# A minibinder against a PqqD family protein from Odoribacteraceae

An arginine on one strand of the target, a PqqD family protein from Odoribacteraceae, faced an aspartate-rich loop of the starting binder and formed salt bridges with it. Elsewhere, the 89-residue minibinder paired one of its strands with a target strand and laid its helices against neighboring side chains.

Target sequence: MKINPDYRLRVIAGENIVIMHGTQGADMTKVISLNDTAKELWVKFRHKEFTEENVVELLMKTYSIPEEIAKRDALVWIDSLKQCKAIL

Starting binder: QNFNNTFTFIVKHGGKYYILMIEREVFERLMRRAIEIARRVGGVSPEIIERLKSALLDLLVSIILDDDDDDDVNDDDLLESAVIAVLAQ

Backbone model:
């Protein structure tokens, strides 16, 4: 899976803002805010092809959490971003 | 299931119109920060708040047009500069 290359992240006033310019041919723009963990995952995987296991491994390493919790949090991040088409 | 409240704005920028959908809480946090800066620098009125809103929306749209593909760019100074520009008018 891959983060949509058309979407951009900026930090504004302590907000991790993702600007999701609409689908091809649409002028719709969605703006969301990511918490700091979700932002760190975005920055790490932004330019990479990655798997759920890659995300789980990074969460376990970075936050020293059990695999079960890391799997849950990875799925939340992936599914949330797939729902808004930020992950392809 | 979340009953998500979003604002939808139509923003004119560079001769084009953009439809900007933003979660209410995100927009309110950004506006709160802009108002805090304005209060510190020069003061706040209902008129200034409306101009801050327009400036914030214009800033968000300008990010769409930015050709720089660097993620994780810290733009905190851009918000402060936009607020100062409003107060200087």
């Amino acid at each position: 899976m891959k983060i949509n290359p058309d979407y951009r992240l900026r930090v504004i006033a302590g907000e991790n803002i993702v600007i999701m310019h609409g689908t091809q041919g649409a002028d719709m723009t969605k703006v969301i805010s990511l918490n700091d963990t979700a932002k760190e995952l975005w920055v790490k995987f932004r330019h990479k092809e990655f798997t759920e296991e890659n995300v789980v491994e990074l969460l376990m390493k970075t936050y020293s959490i059990p695999e079960e919790i890391a799997k849950r949090d990875a799925l939340v991040w992936i599914d949330s971003l797939k729902q808004c088409k930020a992950i392809l | 299931q979340n009953f998500n409240n979003t604002f939808t704005f139509i923003v004119k920028h560079g001769g084009k119109y953009y439809i900007l959908m933003i979660e209410r809480e995100v927009f309110e946090r950004l506006m709160r920060r802009a108002i805090e800066i304005a209060r510190r620098v020069g003061g706040v009125s209902p008129e200034i708040i409306e101009r801050l809103k327009s400036a914030l929306l214009d800033l968000l749209v300008s990010i769409i047009l930015d050709d720089d593909d660097d993620d994780d760019v810290n733009d905190d100074d851009l918000l402060e500069s936009a607020v100062i520009a409003v107060l200087a008018q």

All structures and changes in binding described here were computed, and none was measured. A script chose the mutations, each time applying them to the best binder so far, called the working design.

## The paired strand and the acidic loop

Design 1 carried Glu23Lys in the binder's second strand, where the glutamate had only grazed target Val31 and Ile32. With this mutation, contact with the target was expected to weaken. The mutant could not be placed reliably on the target, so no contacts were available to explain the cost of reversing the charge. Glu23 was kept.

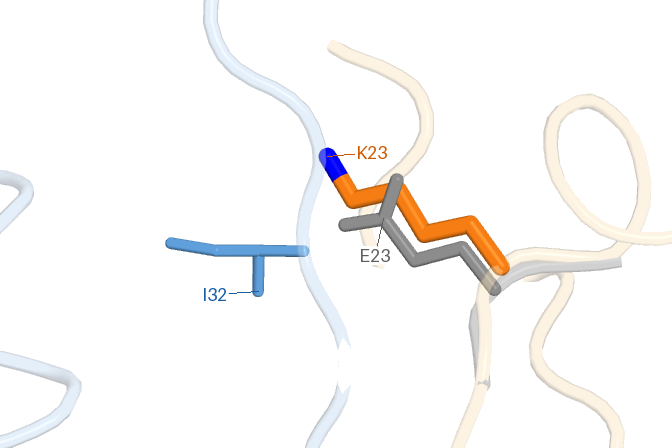
Glu23Lys is shown beside target Ile32, with the old side chain in gray, the new one in orange and the target in blue. These views use one predicted model apiece and draw its polar contacts as dashes; the text follows the consensus of the predictions, so the two can differ.

Design 2 introduced Asp71Tyr in the acidic loop, where the aspartate had rested against target Arg46 and formed a salt bridge with it. According to the prediction, the mutation made the binder worse at holding the target. Its bound position was uncertain, but a bulky aromatic ring may have fitted poorly where a short polar side chain had sat. The starting binder remained the working design.

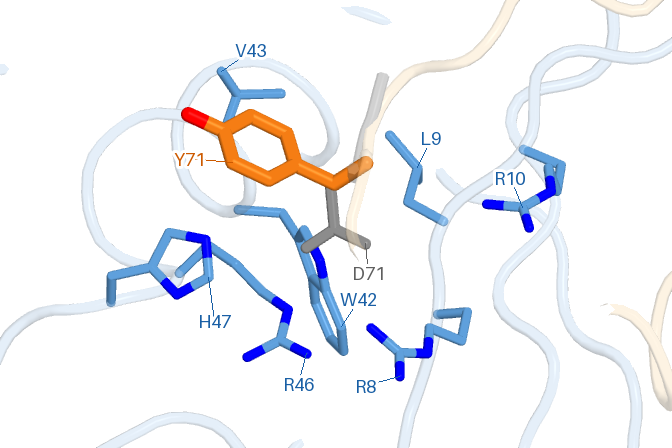
Asp71Tyr is shown among target residues including Leu9, Trp42, Val43, Arg46 and His47.

Design 3 combined Ile22Asp in the second strand with Asp67Tyr in the loop. The isoleucine had lain against target Val31, while the aspartate had scarcely reached target Arg8. Applied to the working design, the pair was predicted to be roughly binding-neutral, and it was not adopted.

The binder nevertheless shifted on the target. Its Asp22 found no stable partner, and its Met21 lost the backbone hydrogen bonds to target Thr29 and Val31. Meanwhile, the new Tyr67 made a backbone hydrogen bond to target Arg8 and leaned on target His21, and the binder's N-terminus picked up contacts of its own. These gains may have offset the loss of strand pairing.

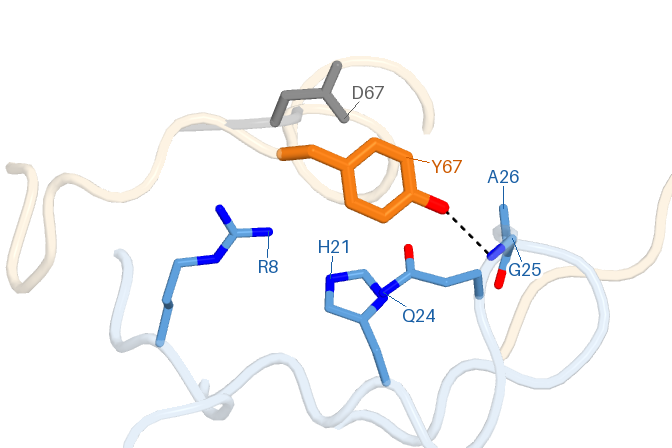
Asp67Tyr is shown near target Arg8 and His21, with the old binder laid onto the new pose.

Design 4 paired Met21Asp in the second strand with Leu30Tyr in the first helix. The methionine had covered target Met28 while its backbone bonded to target Thr29 and Val31, and the leucine had touched target Ile12 and Glu15. When both were replaced, the modelled association weakened, so neither mutation was kept. No dependable arrangement of the complex emerged. Aspartate is generally a poor strand former and tyrosine needs more room than leucine, so either could have been responsible.

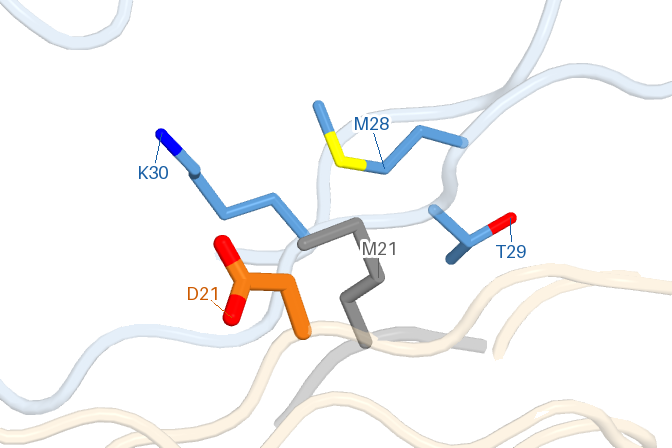
Met21Asp is shown opposite target Met28, Thr29 and Lys30.

Design 5 changed adjacent loop residues through Asp72Gly and Val73Arg. The aspartate had sat against target Val43, and the valine had brushed target Leu9, Arg10 and Val11. The prediction had this binder holding the target far better, and it became the working design.

Binder Gly72 now formed a backbone-to-backbone hydrogen bond with target Leu9, and binder Arg73 did the same with target Val11. The new arginine also lay against target Arg10 despite their like charges, while binder Asp71 gained a salt bridge to that same residue. Glycine's flexibility plausibly let the loop line up along the target strand, with nearby aspartates tempering the repulsion. Neither mutation was tested alone, so the credit belonged to the pair.

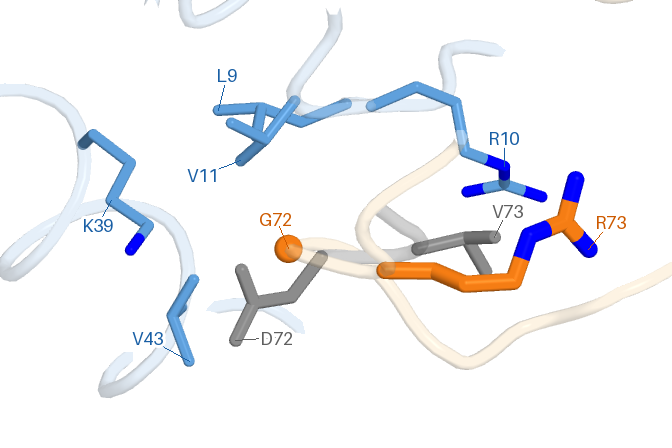
Asp72Gly and Val73Arg are shown with target Leu9, Arg10, Val11, Lys39 and Val43.

## The first helix and the flanking strand and loop

Design 6 joined Leu30Ile in the first helix to Asp75Glu in the loop. The leucine had contacted target Ile12 and Glu15. The aspartate had lain against target Arg10 and Ile12, with a salt bridge to the former and a backbone hydrogen bond to target Val11. Together, the mutations disfavored binding in the model and were dropped.

Binder Glu75 kept all of the aspartate's contacts, and binder Ile30 added one with target Ala13. Farther away, however, binder Leu20 came off target Val31, and binder Leu60 and Ile63 came off target Ile19. Even these conservative changes may have nudged the binder enough to loosen hydrophobic packing elsewhere.

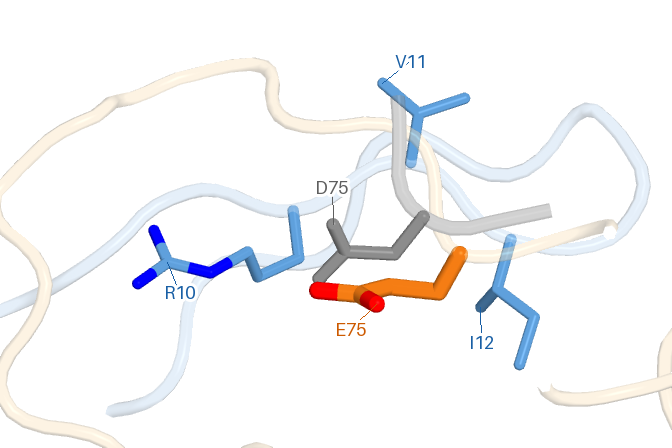
Asp75Glu is shown next to target Arg10, Val11 and Ile12.

Design 7 made the mutation Val26Ala in the first helix, where the valine had rested on target Ser33. Contact with the target was predicted to weaken sharply. The complex could not be modelled with confidence, but the valine's branched side chain may have filled space at the interface or braced the helix in a way that alanine could not. Val26 stayed.

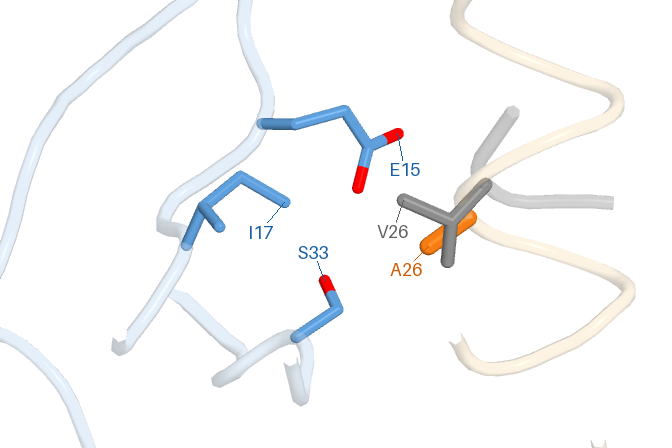
Val26Ala is shown with target Glu15, Ile17 and Ser33.

Design 8 combined Ile19Pro in the binder's second strand with Asp70Gly in the loop. The isoleucine had touched target Met28 and made backbone hydrogen bonds with target Asp27 and Thr29, whereas the aspartate had only skimmed target Leu9 and Arg10. The resulting binder was computed to hold the target better, and both mutations were carried forward.

Binder Pro19 retained the contacts with target Met28 and Thr29 but not the bond to target Asp27, consistent with proline's lack of an amide hydrogen. Binder Gly70 made little contact. Elsewhere, binder Leu20, Met21 and Ile63 gained contacts with target Thr29, Lys30 and Arg8, respectively, while binder Asp69 and Asp71 lost some. The benefit may have come from this resettling, and it could not be assigned to either mutation.

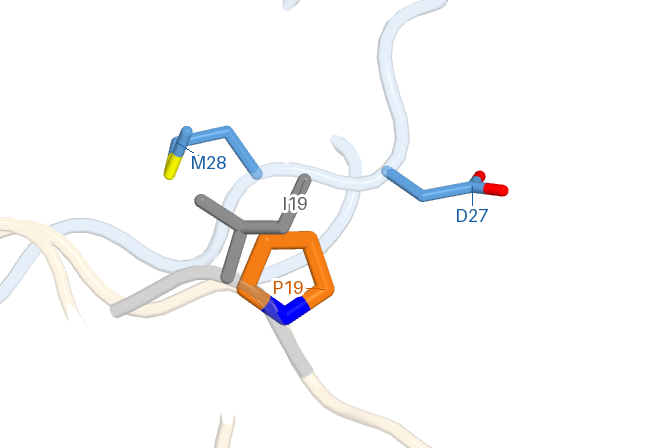
The binder's Ile19Pro mutation is shown beside target Asp27 and Met28.

Design 9 tested Leu30Ile alone, replacing the leucine that lay against target Ile12 and Glu15. In the working design, this was essentially neutral for predicted binding, and leucine was retained. The isoleucine touched target Ala13 and Glu15, and binder Val26 also reached that glutamate, so one aliphatic side chain apparently served as well as the other. This pointed to Asp75Glu as the likelier liability in design 6, although the working design had changed in between.

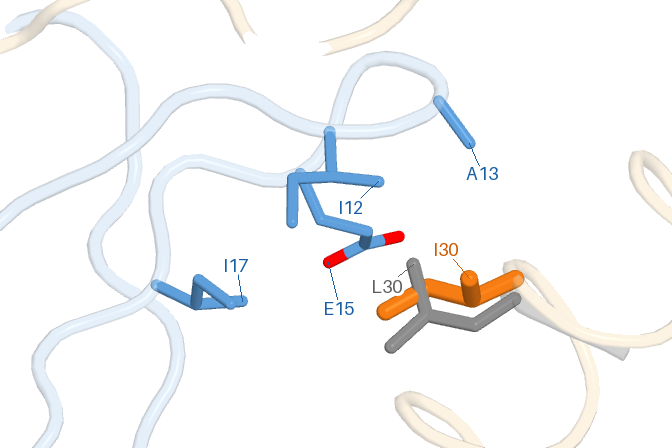
Leu30Ile is shown facing target Ile12, Ala13, Glu15 and Ile17.

## Side chains along the loop and the paired strand

Design 10 carried Asp71Asn. By this stage, the loop aspartate made only glancing contact with target Leu9, Arg10, Val43, Arg46 and His47. With the mutation in place, binding was expected to strengthen, and this became the working design.

Binder Asn71 hydrogen-bonded to the backbone of target Val43 and settled against that residue and target Arg46, although binder Asp69 and Asn74 each gave up a contact. Asparagine is about the size of aspartate but can donate a hydrogen bond to a backbone carbonyl. That probably suited the end of the target helix, without the bulk of the tyrosine tried earlier.

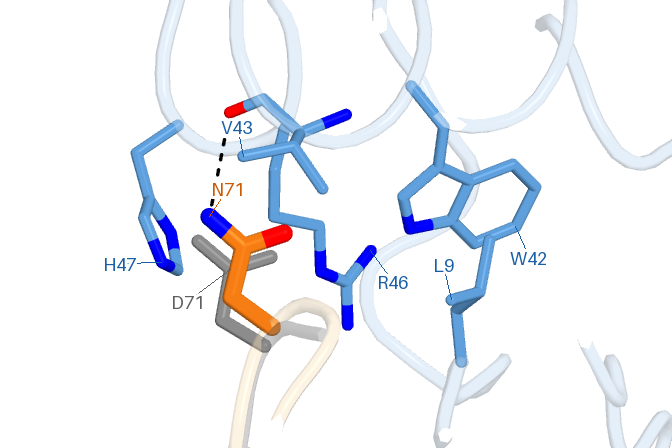
Asp71Asn is shown with target Leu9, Trp42, Val43, Arg46 and His47.

Design 11 introduced Pro19Arg in the second strand, where the proline had met target Met28 and shared a backbone hydrogen bond with target Thr29. By the prediction, the binder was no better or worse at holding the target, so proline stayed. Arginine preserved both interactions, though binder Thr8 and Leu20 lost contacts with the same target residues. The position seemed tolerant, perhaps because the backbone bond did not require a particular side chain.

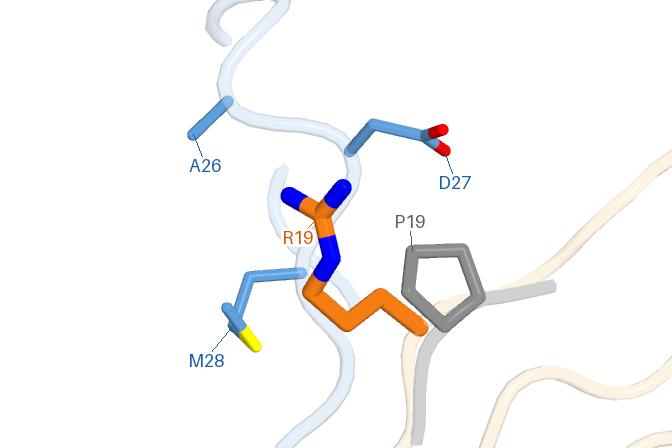
Pro19Arg is shown alongside target Ala26, Asp27 and Met28.

Design 12 applied Ile22Ala to the strand residue that had packed against target Val31. The mutation disfavored binding in the calculation and was set aside. Alanine still reached the same valine, so the contacts alone did not explain the result, but its methyl group probably buried less hydrophobic surface. Losing this isoleucine had been tolerated in design 3, though alongside another mutation and in a shifted pose.

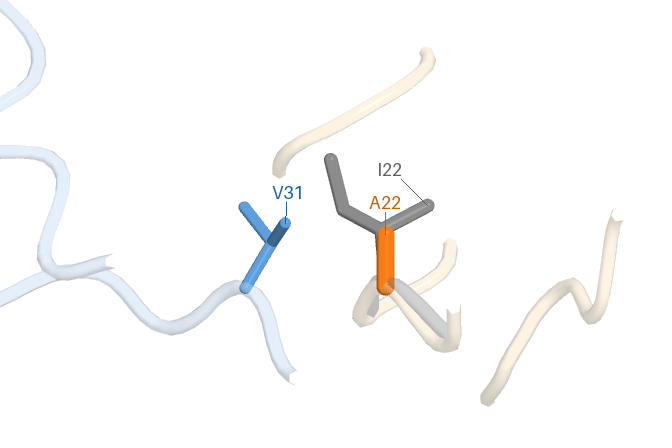
Ile22Ala is shown across from target Val31.

Design 13 placed Asn74Met in the loop, where the asparagine had lightly touched target Val11. Once it was applied, the computed interaction became much weaker, and Asn74 was kept. The methionine did pack against that valine, but binder Asp75 no longer lay against target Arg10 and Ile12, and binder Ile63 lost its backbone hydrogen bond to target Arg8. Asparagine readily adopts turn conformations, so it may have supported a loop shape that methionine disturbed.

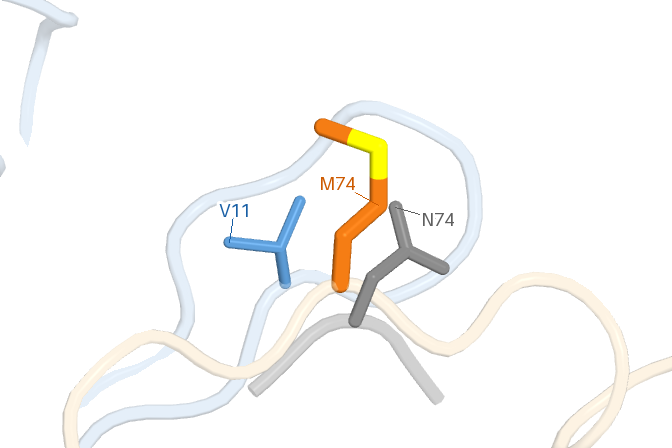
Asn74Met is shown next to target Val11.

Design 14 combined Met21Glu in the strand with Asn71Glu in the loop. The methionine had lain on target Met28 and paired with the backbone of target Thr29 and Val31, while the asparagine had engaged target Val43 and Arg46. The model made this binder worse at holding the target, and the working design stood.

Binder Glu21 kept the backbone bonds, but neither it nor binder Thr8 packed against target Met28. Binder Glu71 traded the asparagine's partners for packing and a hydrogen bond with target His47. Lost hydrophobic contact, the lost bond to the target helix, or both could have accounted for the decline.

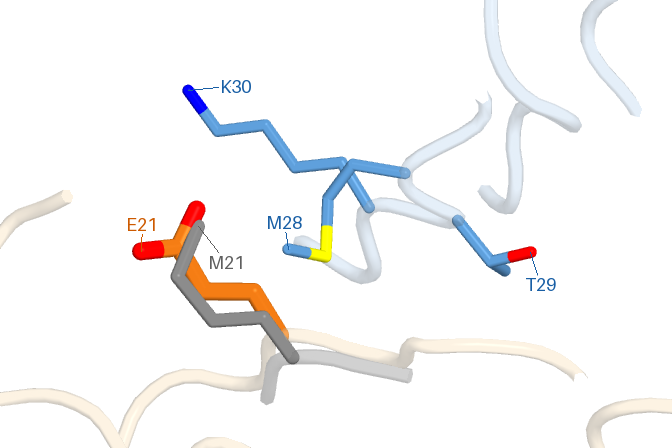
Met21Glu is shown with target Met28, Thr29 and Lys30.

## The second helix and the adjoining loop

Design 15 carried Asp67Trp at a loop position that had made only marginal contact with target Arg8. The mutation was predicted to leave binding about the same and was not taken up. Tryptophan engaged that arginine no more closely than aspartate had, suggesting that the position was too peripheral in this pose for a large ring to help.

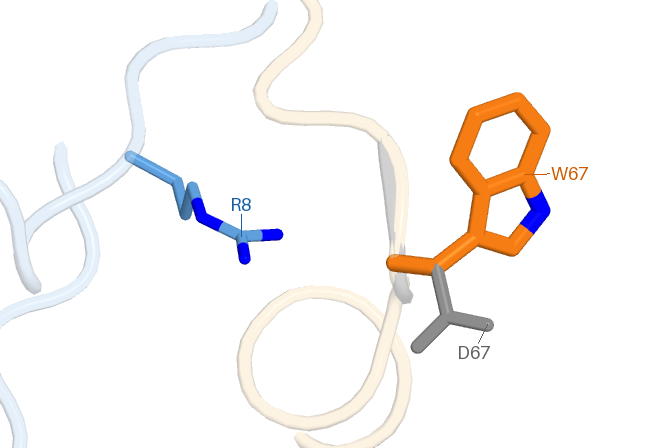
Asp67Trp is shown near target Arg8.

Design 16 altered the second helix with Leu60Arg and Leu65Ile. Binder Leu60 had rested against target Ile19, and binder Leu65 had just reached target Arg8. With both mutations, contact was expected to weaken greatly, and neither was kept. No reliable bound structure was obtained. Putting a charge against a hydrophobic target residue was a plausible cause, but isoleucine also favors helices less than leucine does, and the two effects were not separated.

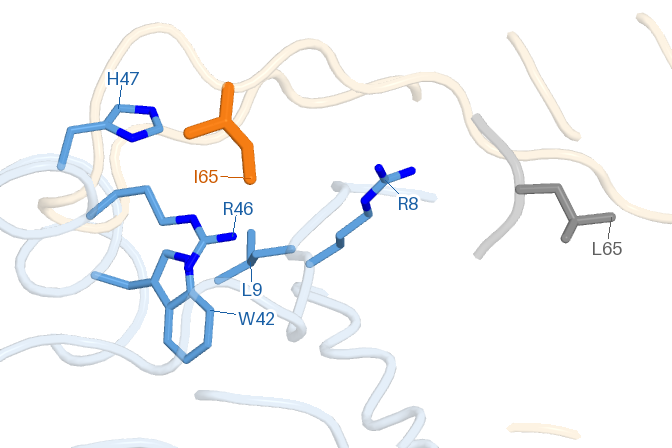
Leu65Ile is shown near target Arg8, Leu9, Trp42, Arg46 and His47, with the variant laid onto the earlier design's pose.

## What the target wanted from a binder

The best binder overall was design 10, which carried Ile19Pro, Asp70Gly, Asp71Asn, Asp72Gly and Val73Arg. It was predicted to bind far better than the starting binder, and its interface was modelled with confidence.

Final binder: QNFNNTFTFIVKHGGKYYPLMIEREVFERLMRRAIEIARRVGGVSPEIIERLKSALLDLLVSIILDDDDGNGRNDDDLLESAVIAVLAQ

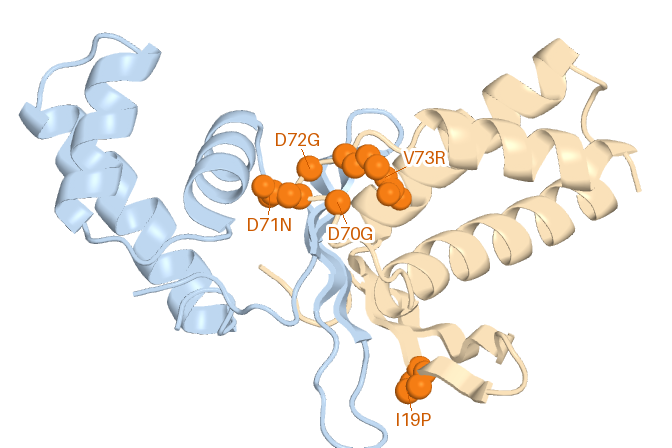
The whole final complex is shown with the target in pale blue, the binder in pale orange and the side chains that differ from the start as orange spheres.

The predictions favored a binder that engaged the target's backbone along two strands. Binder positions 19 and 21 paired with target Thr29 and Val31, while binder Gly72, Arg73 and Asp75 paired with target Leu9 and Val11. In the loop, the preferred combination was glycine and arginine at 72 and 73, a small hydrogen-bond donor at 71 for target Val43, and asparagine at 74. Acidic residues remained where they had partners, with binder Asp66 and Asp75 meeting target Arg10 and binder Asp69 meeting target Arg46.

Around these polar contacts, the predictions favored hydrophobic side chains on the binder: Met21 against target Met28, Ile22 against target Val31, Val26 against target Ser33, leucine or isoleucine at 30 near target Glu15, and Leu60, Ile63 and Ile64 over target Ile19. Binder positions 19 and 67 tolerated very different residues.

The single changes to avoid, as judged by predicted binding, were alanine at binder position 22 or 26, lysine at 23, tyrosine at 71 and methionine at 74. Acids at 21, tyrosine at 30, arginine at 60, isoleucine at 65 and glutamate at 71 or 75 also appeared in disfavored designs, but only as members of pairs, so the case against each was less certain.